Mutations in a minibinder designed against a carboxymuconolactone decarboxylase family protein

The starting design is a 79-residue helical minibinder that rests its second, third and fourth helices against a bacterial carboxymuconolactone decarboxylase family protein. All structures and outcomes here are computed, and none was measured in an experiment.

Target: MIPKRYQQMHQQHPELMQAYEAFGKAAKEAGPLSPREVALVKLAISLGSGLEGAAHSHCRKALEAGCTPDDLRHVALVSAPTIGFPTMMRARSWVEDVIAKASPADPA

Starting design: SEEEEDQELEQELLEQAGSPEEREMIKYKFVARRQLRFLRRFADPNDKKVQILVKFKEKYIGSDDPELYEIFKFMVESN

Backbone model:
Amino acid sequence: MIPKRYQQMHQQHPELMQAYEAFGKAAKEAGPLSPREVALVKLAISLGSGLEGAAHSHCRKALEAGCTPDDLRHVALVSAPTIGFPTMMRARSWVEDVIAKASPADPA
Amino acid sequence: SEEEEDQELEQELLEQAGSPEEREMIKYKFVARRQLRFLRRFADPNDKKVQILVKFKEKYIGSDDPELYEIFKFMVESN
């Protein structure tokens, strides 16, 4: 099912949304990276940008593309030499937010 | 340079921001500014889709309209 927010944006701004999606699709398809690899790259960029909503969204997209929770954790961890340790810890917390919600707690 | 001036301005605005929400809005504005510079420099100005994207980003950057912010935020988060 298409989310309501997605439907509303496409209904209200069809030409803009079509242009933006075409740009994103062209970039994804221009080279040899698999959907999984593209998802991990976009997650890394989102974590480095410091935009929590984008980071959460790309974590979910990475899981949908077949990435594992450990893949997401590794993306956050490997970023430390590039974005610094405090920023990496924030990135890790955003990854863990999504992993926790994707596996709703039912300890019994 | 324009990029260096934007980086300095963004940093000043982030230091003055009074809430996490204001910081997020500032960050998104500067994402849009960087994307617009890319499109103006490297994209085909005769491409209709490029024209649509440029027009929107110019409108968003020049406005405090919260609906434009929400549209841009959605675009970044969905792609």

Binder helix 3 lays K49, I52, L53 and F56 along the target helix running from E15 to F23. On helix 4, I71, F74 and M75 cover a largely nonpolar patch that includes target Y6, M9, L16 and M17, while E77 lies against target G53, A54 and S57. The terminal N79 hydrogen-bonds to target Y20 and K42. From helix 2, K27 and Y28 reach the target loop at G50 and L51. Each mutant is built on the running best, initially this design, and compared with it.

K27R+L53M+E77L ranks lower than the starting design. It has no reliably predicted pose, so its new contacts are unknown. The original K27 hydrogen-bonds to the target G50 backbone, L53 sits against target A19, Y20 and F23, and E77 lies over target G53 and A54. All three binding helices change at once, and the loss cannot be assigned to one.

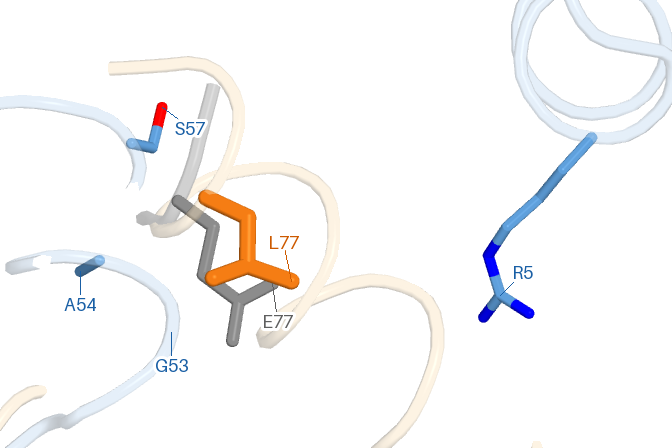
Binder mutation E77L near target R5, G53, A54 and S57, with the old side chain gray, the new one orange and target residues blue. Dashes in these pictures mark polar contacts in a single prediction; some don't hold up in repeat predictions, and the text doesn't count them.

L53Y+F74L ranks far lower, and its placement is also uncertain. Tyrosine brings bulk and a hydroxyl to the nonpolar contact made by L53, while leucine replaces the ring that spans target R5, Y6, M9 and M17. Crowding at one site or underfilling at the other could be responsible.

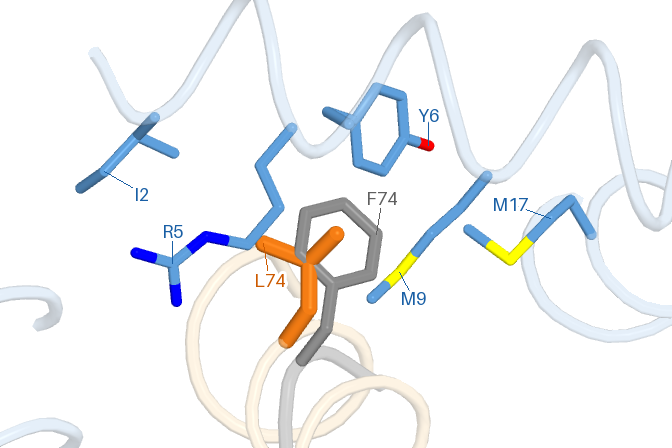
Binder mutation F74L with target I2, R5, Y6, M9 and M17.

L53M+E77P also ranks lower, with no dependable binding arrangement. Methionine is more flexible than the leucine it replaces against target A19, Y20 and F23. Proline lacks an amide hydrogen and may distort the end of helix 4, where the E77 backbone bonds to target S57.

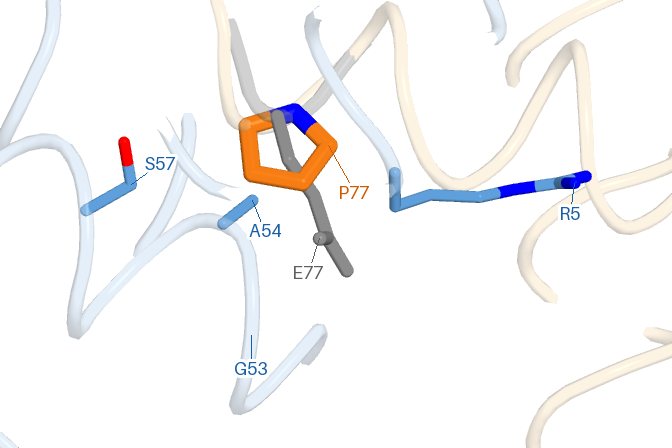
Binder mutation E77P with target R5, G53, A54 and S57.

E58K+P66K+S78E ranks higher and becomes the running best. Binder positions 58 and 66 have no persistent target contact before or after. S78 only grazes target K61, whereas the longer, negatively charged E78 forms a salt bridge with it. Elsewhere, binder Q35 gains a hydrogen bond to target Y20, F74 reaches target H10 and N79 reaches target E21, while the M75 backbone loses its bond to Y20. The salt bridge is the most direct explanation, although removing a proline from helix 4 or changing the surface charge may also contribute.

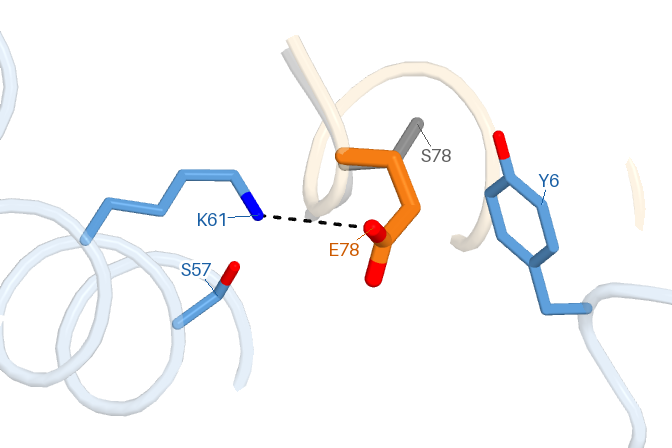
Binder mutation S78E with target Y6, S57 and K61.

K27L+Y28L ranks lower than this new running best. Both leucines touch target L51, and the positive charge near target R90 is gone, but L27 cannot donate the lysine's hydrogen bond to the target G50 backbone. The recently gained contacts of binder Q35, F74 and N79 also disappear. The loop may need more than nonpolar contact alone.

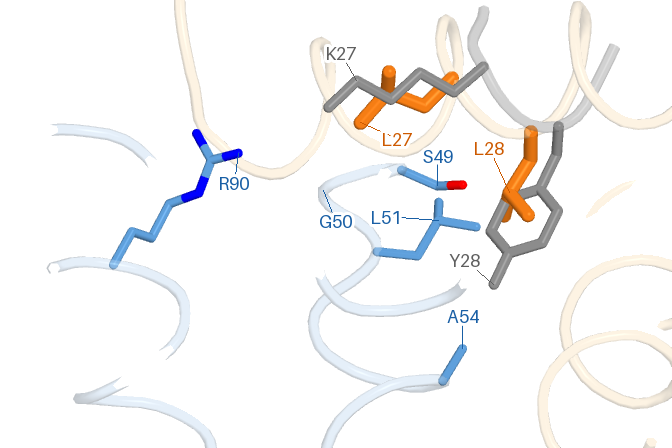
Binder mutations K27L+Y28L with target S49, G50, L51, A54 and R90.

With Y28H+E78S, the design ranks lower. The smaller H28 scarcely reaches target L51, and the restored serine trades the salt bridge with target K61 for a hydrogen bond from its backbone. The same Q35, F74 and N79 contacts are lost. This fits a useful role for E78, but the weaker loop contact could also account for it.

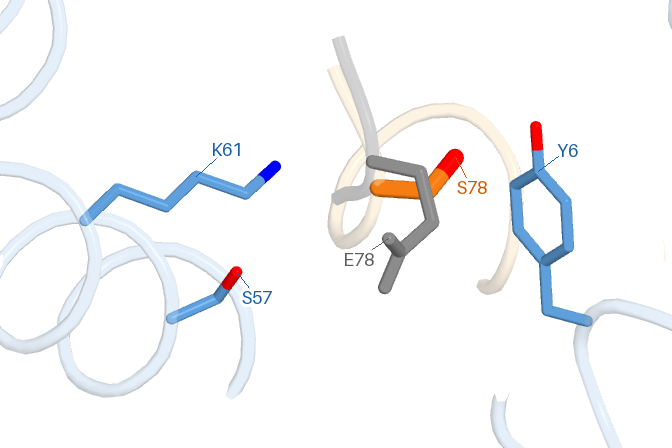
Binder mutation E78S with target Y6, S57 and K61.

L53F+I71G+F72V ranks far lower and cannot be placed on the target with confidence. Phenylalanine enlarges position 53, and glycine removes the side chain that covers target M9 and H13 while probably loosening helix 4. Binder F72 has only marginal contact with target Y20, so any cost of shrinking it may lie within the binder's own fold.

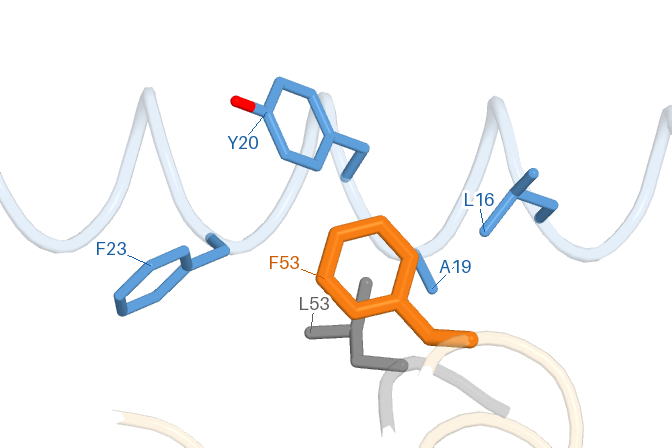
Binder mutation L53F with target L16, A19, Y20 and F23.

K49M+I71V+N79Q ranks far lower as well, although the new residues keep most of the old partners. M49 still lies on target A19 and A22, and V71 on M9 and H13. Q79 keeps its contact with target Y20 and its backbone bond to K42 but loses E21. Binder Q35 no longer bonds to target Y20, and F74 leaves H10. These modest changes do not fully explain so large a drop.

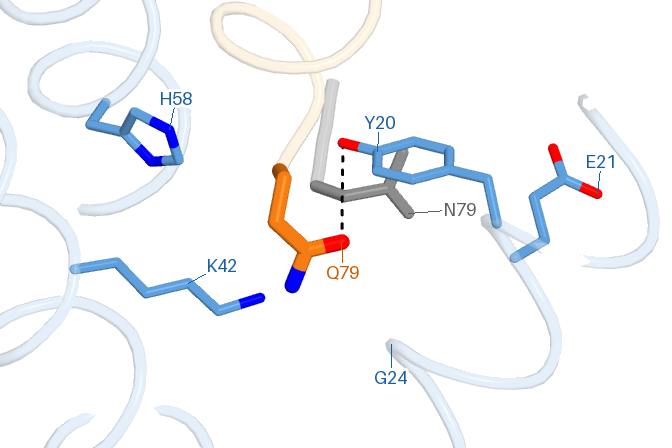
Binder mutation N79Q with target Y20, E21, G24, K42 and H58.

The mutant K27L+F56L ranks far lower, and no trustworthy pose emerges. It again removes the group that bonds to the target G50 backbone, and it replaces the ring against target L16 with a smaller side chain. Both mutants carrying K27L fall, which suggests that the hydrogen bond is useful, though neither tests it alone.

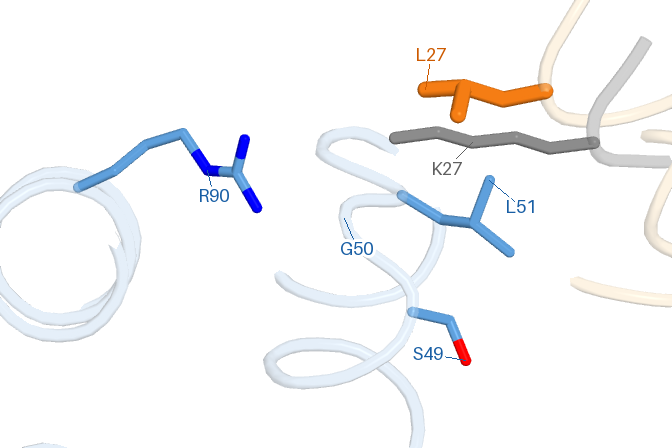
Binder mutation K27L with target S49, G50, L51 and R90.

Q35I+E77R ranks lower. I35 makes a nonpolar contact with target F23 but gives up the hydrogen bond to Y20. R77 preserves the contacts with target G53 and A54 and the backbone bond to S57. The lost hydrogen bond is the visible cost, and reversing the charge next to binder E78 may add to it.

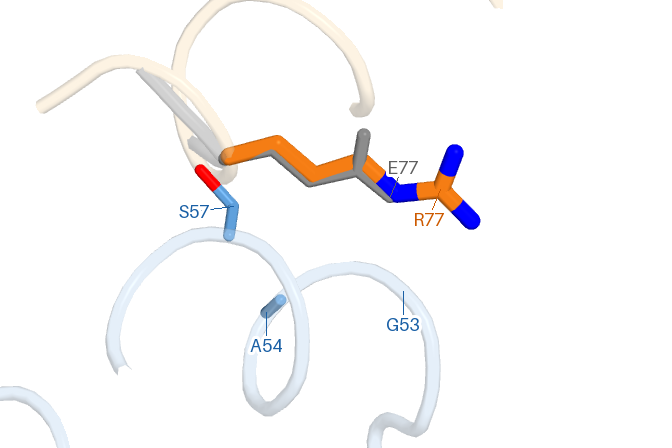
Binder mutation E77R with target G53, A54 and S57.

I71V+F74I+E78D, which shrinks three side chains on helix 4, ranks lower. V71 keeps target M9 but loses H13. I74 touches target R5, Y6 and M9 but no longer reaches H10 or M17. D78 rests against target Y6 and forms no salt bridge with K61. Aspartate has the same charge as glutamate, so reach appears to matter for that pairing.

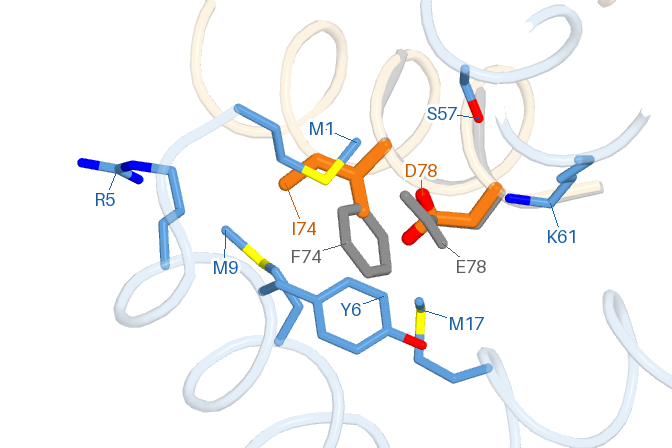
Binder mutations F74I+E78D with target M1, R5, Y6, M9, M17, S57 and K61.

I52M+F74M+E77A ranks far lower. M52 loses target A19, and M74 retains only Y6 from the patch that phenylalanine covers. A77 keeps the backbone bond to target S57 but no longer lies against G53 and A54, and binder K49 leaves target A22. Contact thins along both helices, suggesting that flexible methionines fill these sites less well than the branched and aromatic originals.

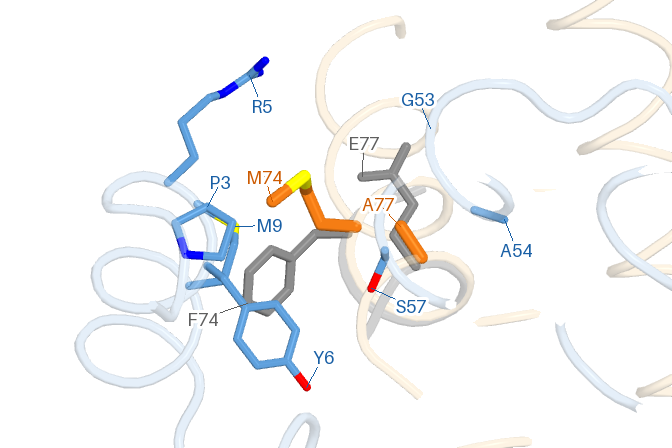
Binder mutations E77A+F74M with target P3, R5, Y6, M9, G53, A54 and S57.

For K27R+I52V+F56H, the result is a far lower rank. R27 touches target G50 and L51 and keeps a positive charge near R90, but lacks the bond to the G50 backbone. V52 and H56 retain their predecessors' partners. Around target Y20, binder K57 gains a hydrogen bond while Q35 and N79 lose their hold, and binder F74 again leaves target H10. The lost loop bond and the rearrangement at Y20 are both plausible causes.

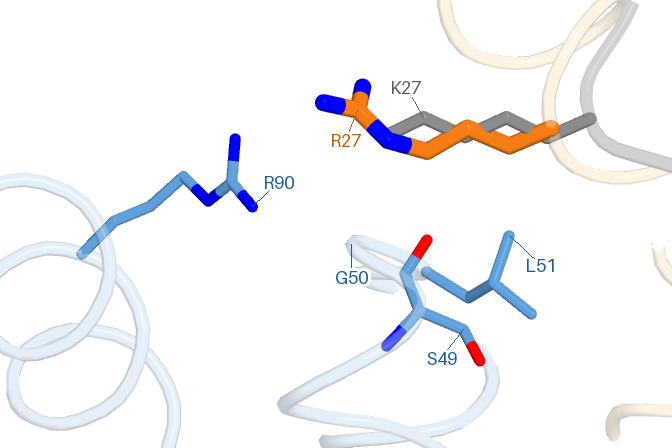
Binder mutation K27R with target S49, G50, L51 and R90.

D47S+K57L ranks higher and is carried forward as the running best. Binder position 47, in a loop, makes no lasting target contact in either form. K57 only brushes target Y20, and L57 has no consistent contact, so the mutated residues' own contacts do not explain the gain. The effect may be indirect: leucine could stabilize helix 3 or leave more room for binder Q35, which in this design lies against target Y20 and F23 as well as bonding to Y20.

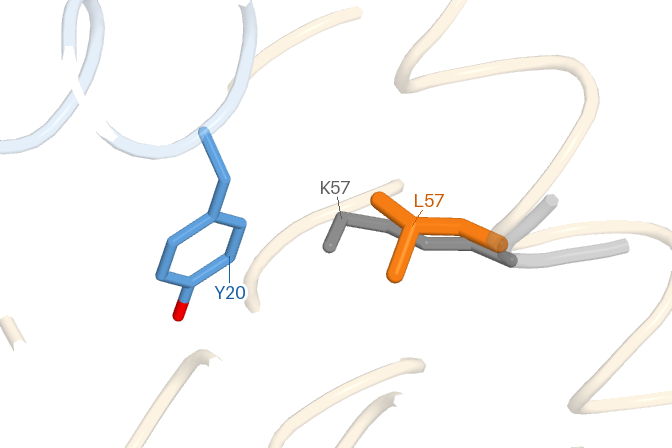
Binder mutation K57L with target Y20.

Q35E+F56H ranks about level with the running best and is not kept. E35 preserves the hydrogen bond to target Y20 and the contacts with Y20 and F23, consistent with a site that accepts either glutamine or glutamate. H56 still rests on target L16. Its tolerance here suggests that F56H is not the main cause of the large drop for K27R+I52V+F56H, although the backgrounds differ.

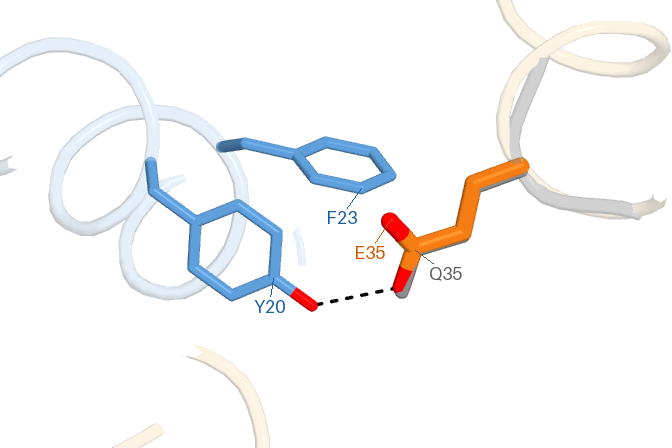
Binder mutation Q35E with target Y20 and F23.

E77M+E78L ranks lower. M77 reproduces the contacts with target G53, A54 and S57. L78 touches target Y6 and bonds to K61 through its backbone, but cannot form the salt bridge. Every mutant that replaces E78 loses this pairing and falls, which supports its value, though each also carries another mutation.

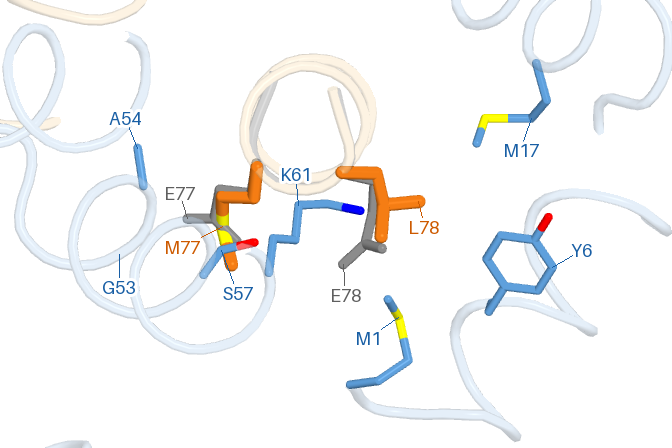
Binder mutations E77M+E78L with target M1, Y6, M17, G53, A54, S57 and K61.

The best design overall carries D47S+K57L+E58K+P66K+S78E. It ranks far higher than the starting design, and its interface is predicted with confidence.

Final design: SEEEEDQELEQELLEQAGSPEEREMIKYKFVARRQLRFLRRFADPNSKKVQILVKFLKKYIGSDDKELYEIFKFMVEEN

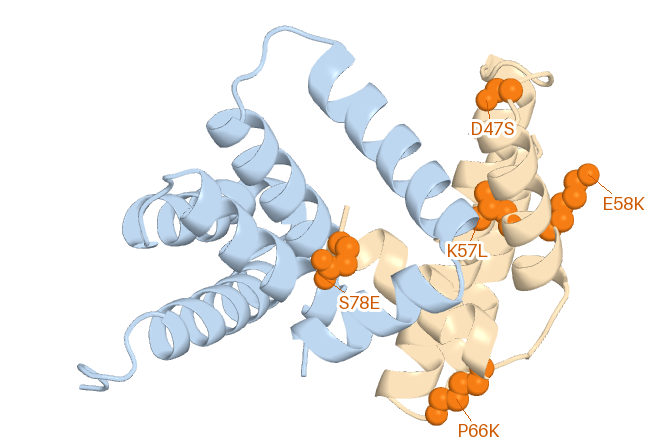
The whole final complex, with the target pale blue, the binder pale orange and side chains that differ from the start shown as orange spheres.

The predictions favor a well-filled nonpolar center, although mutations made in combination leave each position's preference an inference. On the binder, this means a branched I52 and L53 against the target helix around A19, I71 over target M9 and H13, an aromatic F74 spanning target Y6, M9, H10 and M17, and M75 against target L16, M17 and Y20. In the best design, binder F38 and L39 also cover target F23. Binder position 56 appears to accept either a phenylalanine or a histidine ring against target L16.

Around that center, the predictions favor polar side chains of suitable length: binder K27 for the target G50 backbone, with Y28 beside it on L51, glutamine or glutamate at 35 for target Y20, and E78 for target K61. The best design also pairs binder E70 with target R5 and keeps E77 and N79 near target S57 and K42, respectively. The changes to avoid, by these predictions, are smaller or more flexible side chains at binder positions 52, 71 and 74, aromatic residues or methionine at 53, glycine or proline introduced into helix 4, and nonpolar replacements at 27, 35 and 78.